# Fitting a minibinder to a Sphingopyxis integrase domain

A surface that mixes hydrophobic and charged groups poses a double problem: a binder must cover the greasy patches without leaving the charges and exposed backbone between them unpartnered. The site considered here, on an integrase catalytic domain-containing protein from Sphingopyxis, presented such a mixture across its strands, loops and helices. The starting binder was a helical protein of 70 residues. All structures were predictions, and every effect on binding was computed from them rather than measured.

Target sequence: MSRDFKTDTSFVVALDVYARRGQPPILIVVDRGTSDYSIYELGDDMTGEIIAAIEQEIEAAGECPVAIETDNAICFSDDALHAWLEAKGIEHRYRQPAAIVEALIRQHSMNWGAK

Starting binder: SELEELKALLQAVNEGSDDPYFYIYLIRMLIANDAIDAEKYMSPKGRISRAHLVRRARTFLKERIEELEQ

A model of the two together, with the target as the first chain:
């Protein structure tokens, strides 16, 4: 798929780990240029599988991203991940969504498993 | 109230956002409520376009709002 270059000239991938009760965590990934979203199941080697997902996004795009964007989740502060990103020349950027929207979505997401 | 929050969220979905995390959190909401099947969209099987995600989010929110208004 072609990258959308209208408003962003840099290749950036946003990542989010969603921990689910009683199920393996998932990694949600978006290539900001294509606006397509992908989901990866994370097993016991969470860092290795996050790296593999980024490698799959690199393969799809045909180039390394200049940065990944994440929140402050502990899984994104792993030394092995940081070392791999440095070796590839990939910047790690931290972002927070707008507080009001995040709170609304988080509230509804927290009702999972309570049914 | 939950109804007011859901209506605000539906309005935000209709307006759209430049922040990819807005849509990532919509995916989390839909998965948490069984409104989409995460396994169907796991790589390499498939991807979720923004347009598809928005359609599914609108449907879920409208149905939830309707339930609360009765």
């Amino acid at each position: 798929m072609s990258r959308d270059f209208k408003t962003d000239t840099s290749f950036v991938v946003a990542l989010d780990v969603y921990a689910r009760r009683g199920q393996p965590p998932i990694l949600i990934v978006v290539d900001r240029g294509t606006s397509d979203y992908s989901i990866y199941e994370l097993g016991d080697d969470m860092t290795g599988e996050i790296i593999a997902a980024i490698e799959q996004e690199i393969e799809a795009a045909g180039e390394c991203p200049v940065a990944i964007e994440t929140d402050n989740a502990i899984c994104f502060s792993d030394d092995a991940l940081h070392a791999w990103l440095e070796a590839k020349g990939i910047e790690h950027r931290y972002r927070q969504p707008a507080a009001i929207v995040e709170a609304l979505i988080r509230q509804h997401s927290m009702n999972w498993g309570a049914k | 109230s939950e109804l007011e929050e859901l209506k605000a969220l539906l309005q935000a979905v209709n307006e759209g956002s430049d922040d990819p995390y807005f849509y990532i959190y919509l995916i989390r909401m839909l998965i948490a409520n069984d409104a989409i099947d995460a396994e169907k969209y796991m790589s390499p099987k498939g991807r979720i376009s923004r347009a598809h995600l928005v359609r599914r989010a609108r449907t879920f929110l409208k149905e939830r709002i309707e339930e609360l208004e009765q």

At each step, mutations were made in the current lead, the best design up to that point, and the variant was compared with it.

## Step 1: Tyrosine 23 to isoleucine, tyrosine 25 to tryptophan, isoleucine 27 to tyrosine and methionine 42 to valine

In the binder's second helix, Tyr23 lay against target Tyr37, Tyr25 against target Pro97, Glu102 and Ile105, and Ile27 against target Ile28 and Tyr37. Met42, in the third helix, met target Ile39 and Glu41. Together the four mutations were predicted to be neutral and were not kept.

The binder shifted its position. Ile23 and Tyr27 each reached more of the target's strands, Trp25 moved to target Leu104, Ile105 and His108, and Val42 met target Tyr40 and Gln56. Binder Tyr21 lost its hydrogen bonds to the target backbone, so gains and losses may have cancelled.

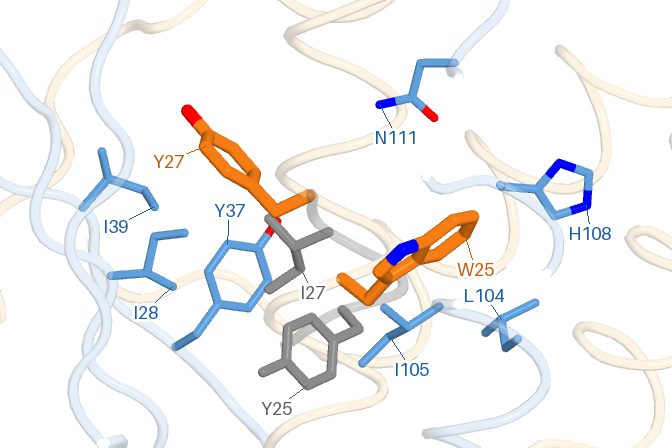
Tyrosine 25 to tryptophan and isoleucine 27 to tyrosine near target Ile28, Tyr37, Ile105 and His108, with old side chains gray, new ones orange and target residues blue. Only one of the repeated predictions is pictured each time, with dashes for its possible hydrogen bonds; a bond that most other predictions lack is treated as absent in the text.

## Step 2: Alanine 38 to glutamine

Ala38, in the binder's third helix, only grazed target Arg20 and Ile39. Lengthening it left the modelled interaction about as strong as before, and alanine stayed. The glutamine did form a hydrogen bond with target Arg20, but such a bond often gains little because it replaces bonds to water.

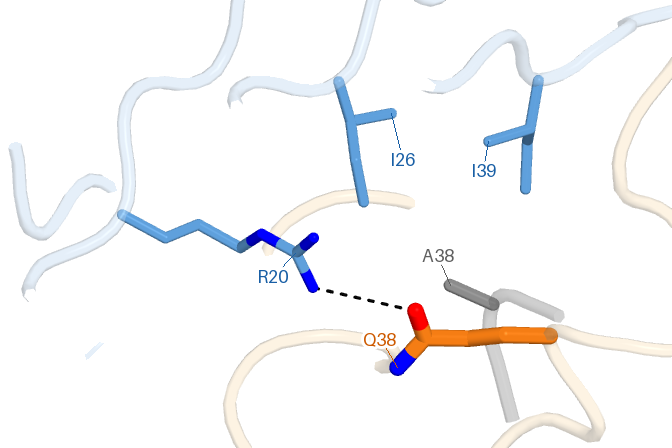
Alanine 38 to glutamine beside target Arg20, Ile26 and Ile39.

## Step 3: Asparagine 33 to serine

At the end of the binder's second helix, Asn33 made marginal contact with target His108. The mutation was predicted to be harmless but no improvement, and was set aside. Serine merely brushed target Trp112, suggesting that neither small polar residue contributed much.

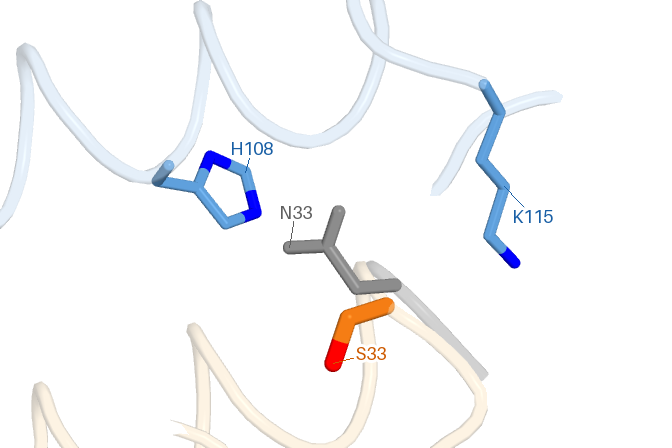
Asparagine 33 to serine, with target His108 and Lys115.

## Step 4: Tyrosine 21 to tryptophan

Binder Tyr21, early in the second helix, nestled among target Ala14, Asp16, Thr70 and Pro97 and hydrogen-bonded to the backbone of target Leu15 and Glu69. Tryptophan was predicted to be neutral, so the current lead stood.

The larger ring kept most of these neighbours and reached target Arg95 in place of Pro97, but made neither hydrogen bond. Its broader surface may have compensated, or those bonds may have been worth little.

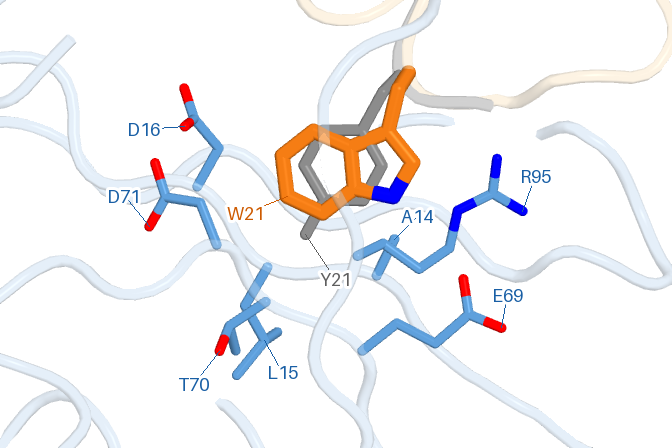
Tyrosine 21 to tryptophan among target Ala14, Leu15, Asp16, Glu69, Thr70 and Arg95.

## Step 5: Arginine 50 to phenylalanine

Arg50, in the binder's fourth helix, rested against target Ser35. Phenylalanine was predicted to be severely deleterious and was discarded.

The variant could not be placed reliably on the target, leaving no new contacts to interpret. A rigid hydrophobic ring may suit this polar edge less well than a flexible, charged chain, but the modest original contact did not explain so large an effect.

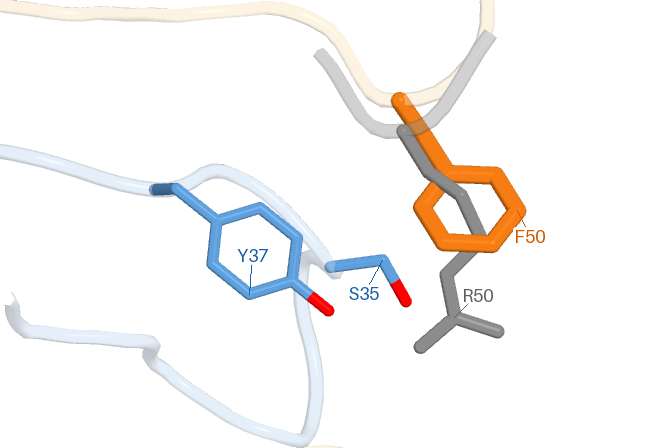
Arginine 50 to phenylalanine near target Ser35 and Tyr37, with the variant laid onto the earlier design's pose.

## Step 6: Tyrosine 23 to phenylalanine, aspartate 34 to glutamate, tyrosine 41 to tryptophan and arginine 47 to leucine

Binder Tyr23 touched target Tyr37, Asp34 had no consistent partner, and Tyr41 skimmed target Ile39. Arg47, in the loop before the binder's fourth helix, formed a hydrogen bond with target Ser38 and a salt bridge with target Glu57. The modelled interaction became much weaker, and none of the four mutations was retained.

Phe23 moved to target Ser35, while Glu34 and Trp41 added nothing evident. Leu47 lay against target Asp36 and Tyr37 but could make neither of arginine's polar bonds. That loss was a plausible cause, although this step could not isolate it.

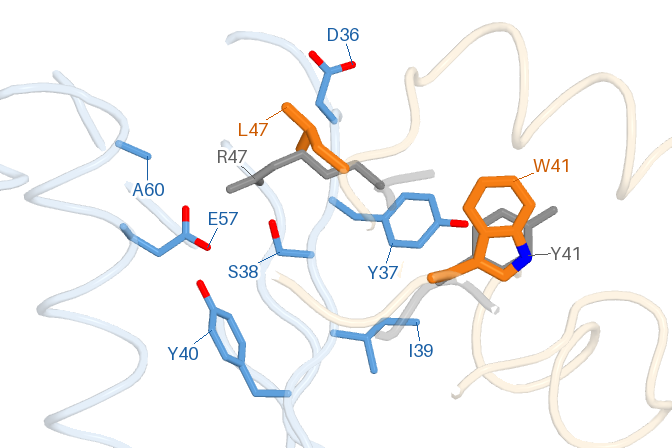
Arginine 47 to leucine and tyrosine 41 to tryptophan, with target Asp36, Tyr37, Ser38, Ile39 and Glu57.

## Step 7: Isoleucine 31 to leucine

Ile31, late in the binder's second helix, leaned on target Tyr18. This mutation was predicted to boost binding, and the variant became the current lead.

Leu31 kept Tyr18 and also reached target Ile26. Leucine branches farther from the backbone than isoleucine, which probably suited this hydrophobic patch and also favors a helix. Nearby contacts rearranged too: binder Pro20 gained target Val30, while binder Tyr23 and Ile24 left target Tyr37 for Ser35 and Ala14, respectively.

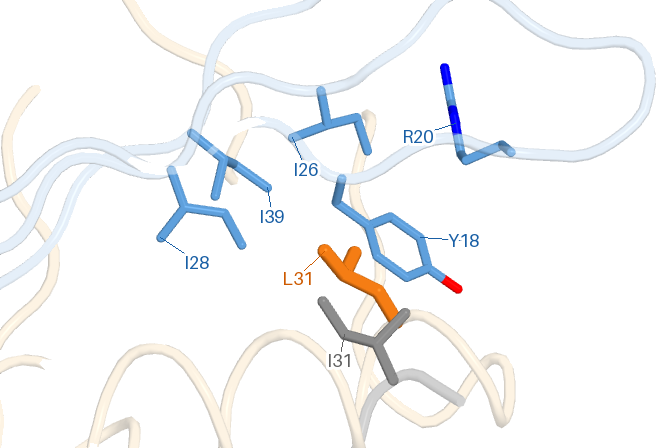
Isoleucine 31 to leucine beside target Tyr18, Ile26 and Ile28.

## Step 8: Arginine 47 to glycine

In the current lead, binder Arg47 lay against target Phe11, Asp31 and Asp36, forming salt bridges with target Asp31 and Glu57. Removing its side chain was predicted to diminish binding sharply, so arginine remained.

Glycine made only faint contact with target Tyr37, and binder Pro20 lost target Ala14 and Val30. The likely costs were the missing positive charge beside an acidic cluster, the lost surface contact and a more flexible loop.

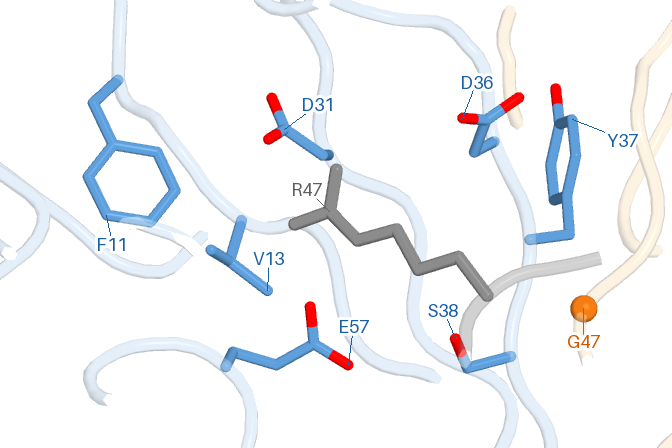
Arginine 47 to glycine near target Phe11, Asp31, Asp36 and Glu57.

## Step 9: Arginine 47 to leucine

The same arginine, with its salt bridges to target Asp31 and Glu57, was next exchanged for leucine alone. This was predicted to be harmful, though less so than glycine, and it too was dropped.

Leu47 retained contact with target Asp36 but formed no salt bridge. Comparing the two replacements suggested that bulk or backbone restraint recovered part of arginine's contribution, while the rest needed its charge and reach.

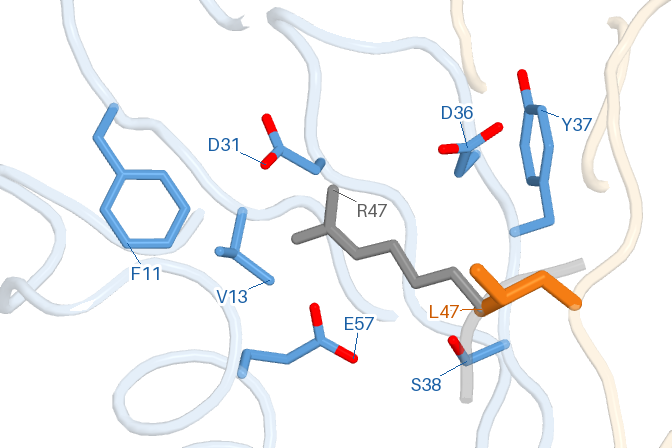
Arginine 47 to leucine, with target Asp31, Asp36, Tyr37 and Glu57.

## Step 10: Alanine 12 to methionine, tyrosine 21 to aspartate, arginine 28 to lysine and asparagine 33 to aspartate

Binder Ala12, in the first helix, had no regular partner. Binder Tyr21 touched target Ala14, Arg95 and Pro97, and Asn33 touched target Trp112. Binder Arg28 formed a salt bridge with target Asp16, hydrogen-bonded to the backbone of target Val17 and lay against target Tyr18. The combination was predicted to be neutral and was not adopted.

Met12 found target Leu104, Asp21 paired with target Arg95, and Asp33 lost contact. Lys28 preserved the salt bridge to Asp16, though not the backbone bond. Conserving that charge pair may have helped the design tolerate so many changes.

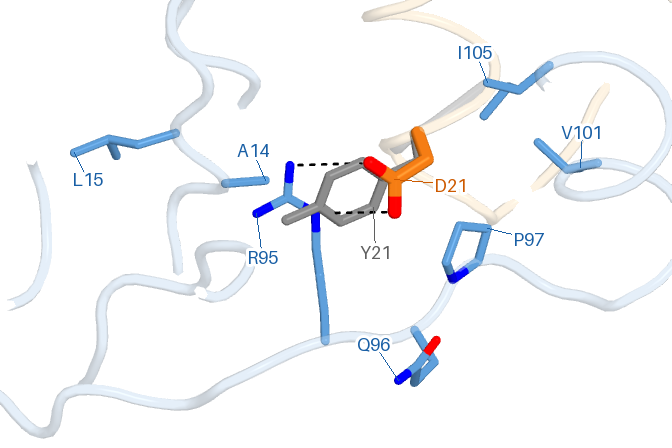
Tyrosine 21 to aspartate near target Ala14, Arg95 and Pro97.

## Step 11: Tyrosine 41 to leucine

Tyr41, in the binder's third helix, made only glancing contact with target Ile39. With leucine the modelled interaction got stronger, and this variant took over as the current lead.

Leu41 settled against Ile39. A compact aliphatic side chain apparently fitted this strand residue better than an aromatic ring, consistent with the marginal contact made by tryptophan in step 6.

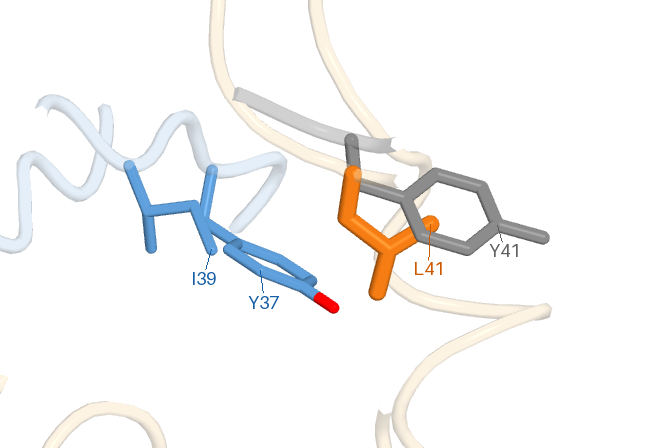
Tyrosine 41 to leucine beside target Tyr37 and Ile39.

## Step 12: Tyrosine 23 to proline

Binder Tyr23 now rested on target Ser35. Proline was predicted to be strongly deleterious and was rejected.

Pro23 touched target Val30, but binder Pro20 lost target Ala14 and Val30, and binder Tyr21 lost its bond to the backbone of target Glu69. Since isoleucine had been tolerated here among the mutations of step 1, the likelier problem was that proline, with its constrained backbone and no amide hydrogen, disturbed the start of the helix.

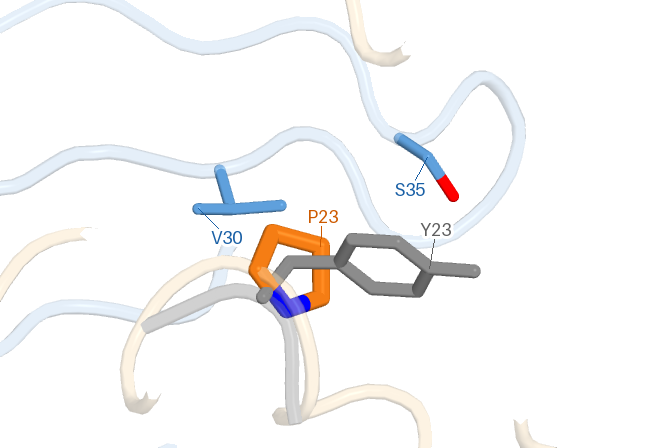
Tyrosine 23 to proline, with target Val30 and Ser35.

## Step 13: Isoleucine 24 to leucine, arginine 28 to serine, glutamate 39 to tyrosine and isoleucine 48 to arginine

Binder Ile24 covered target Ala14, Asp16 and Val30, while Arg28 engaged target Asp16, Val17 and Tyr18. Binder Glu39 scarcely reached target Gln23, and the loop residue Ile48 lay against target Tyr37, sharing a backbone hydrogen bond with it. Predicted binding diminished greatly, and the current lead was unchanged.

Leu24 and Arg48 preserved their predecessors' contacts, and Tyr39 found no stable partner. Ser28, short and uncharged, lost both the salt bridge and the backbone bond. It was the most plausible culprit, but was never tested alone.

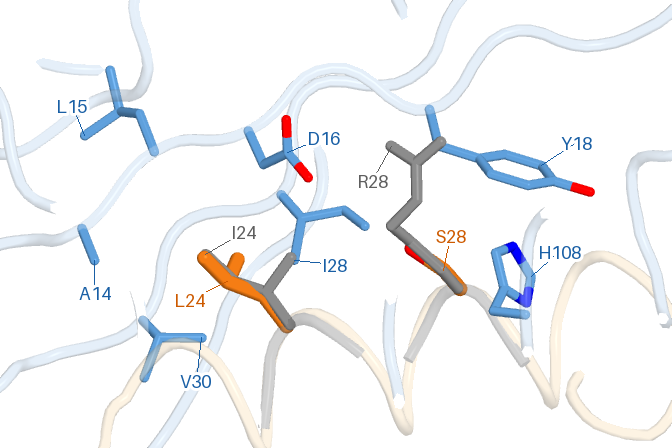
Isoleucine 24 to leucine and arginine 28 to serine near target Ala14, Asp16, Tyr18 and Val30.

## Step 14: Tyrosine 21 to aspartate

Binder Tyr21 contacted target Ala14, Arg95 and Pro97 and hydrogen-bonded to the backbone of target Glu69 and Thr70. On its own, aspartate was predicted to be neutral, and tyrosine was kept.

Asp21 gave up Ala14 and the backbone bonds but formed a salt bridge with target Arg95. Together with step 4, this suggested that the position could be served either by a ring or by a complementary charge.

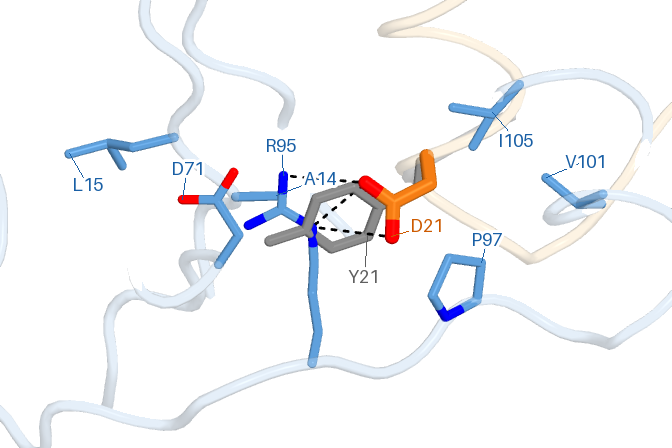
Tyrosine 21 to aspartate, with target Ala14, Asp71, Arg95 and Pro97.

## Step 15: Glutamate 5 to arginine, alanine 32 to serine, isoleucine 48 to histidine and arginine 50 to lysine

Glu5, in the binder's first helix, lightly touched target Gln107 and His108. Binder Ala32, Ile48 and Arg50 made hydrogen bonds involving the backbone with target Tyr18, Tyr37 and Asp36, respectively, and Arg50 also lay against target Ser35. The set was predicted to be beneficial, and all four mutations entered the current lead.

Ser32, His48 and Lys50 kept the existing contacts. Arg5 formed a salt bridge with target Glu102 and touched target Ile105, while binder Ala8 and Leu9 gained contacts along the same target helix, although Leu31 lost target Ile26. The charge reversal may have seated the first helix better, but no single mutation could be credited.

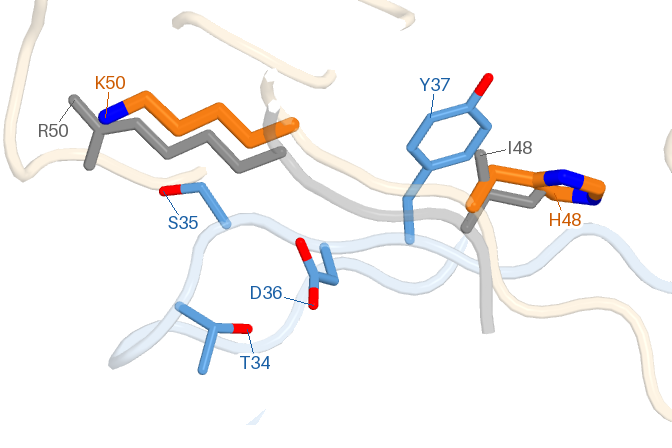
Arginine 50 to lysine and isoleucine 48 to histidine along target Ser35, Asp36 and Tyr37.

## Step 16: Proline 20 to glycine

Pro20 opened the binder's second helix and fitted against target Ala14, Val30 and Arg32. Glycine was predicted to be very harmful, so proline stayed.

Gly20 hardly reached Val30, and binder Gln11, Ala12 and Glu15 all lost target His108. The proline ring probably both filled a hydrophobic spot and stiffened the junction that positioned the first helix.

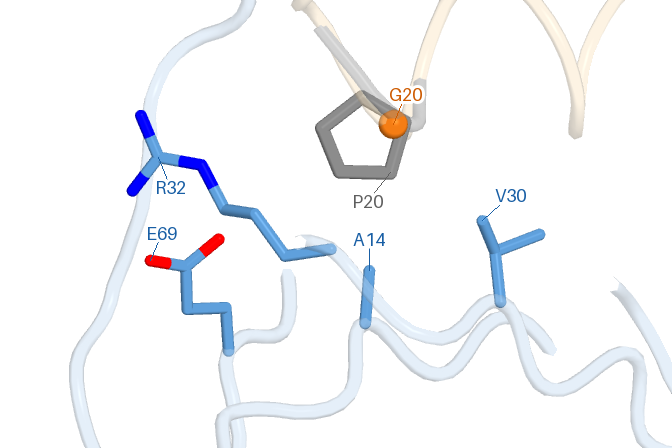
Proline 20 to glycine near target Ala14, Val30 and Arg32.

## The resulting design

The best design came from step 15 and carried Arg5, Leu31, Ser32, Leu41, His48 and Lys50. Its interface was modelled with confidence, and it was predicted to bind far better than the starting binder.

Final binder: SELERLKALLQAVNEGSDDPYFYIYLIRMLLSNDAIDAEKLMSPKGRHSKAHLVRRARTFLKERIEELEQ

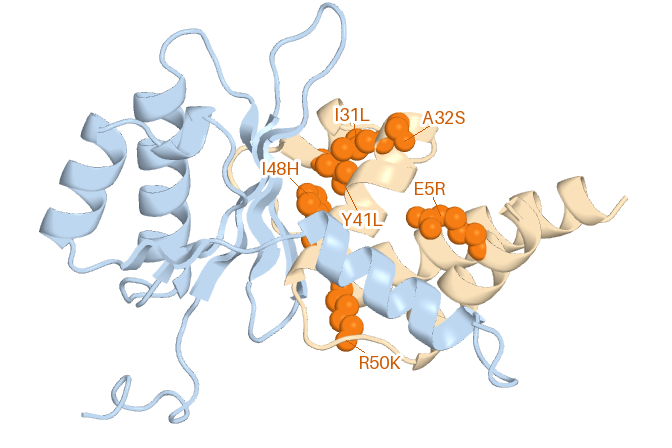
The whole final complex, with the target pale blue, the binder pale orange and side chains that differ from the start as orange spheres.

## What this target wants from a binder

The predictions favored a second helix laid across the target's strands, with proline at binder position 20 against target Ala14 and Val30, an aliphatic residue at 24, and leucine at 31 against target Tyr18. Leucine was also preferred at binder position 41, facing target Ile39.

Around this core, the models favored positive side chains facing acidic residues: arginine or lysine at binder position 28 for target Asp16, and possibly arginine at 5 for target Glu102, though both inferences came from combined mutations. Arginine was preferred at binder position 47, with the caveat that its salt bridges were absent from the final model, where it touched only target Ala60. Binder residues 48 and 50 held the backbone of target Tyr37 and Asp36, and a long, basic side chain appeared to suit 50.

Binder positions 21, 33 and 38 tolerated the alternatives tried. The predictions argued against glycine at 20, proline at 23, glycine or leucine at 47, phenylalanine at 50 and, less certainly, a short uncharged residue at 28.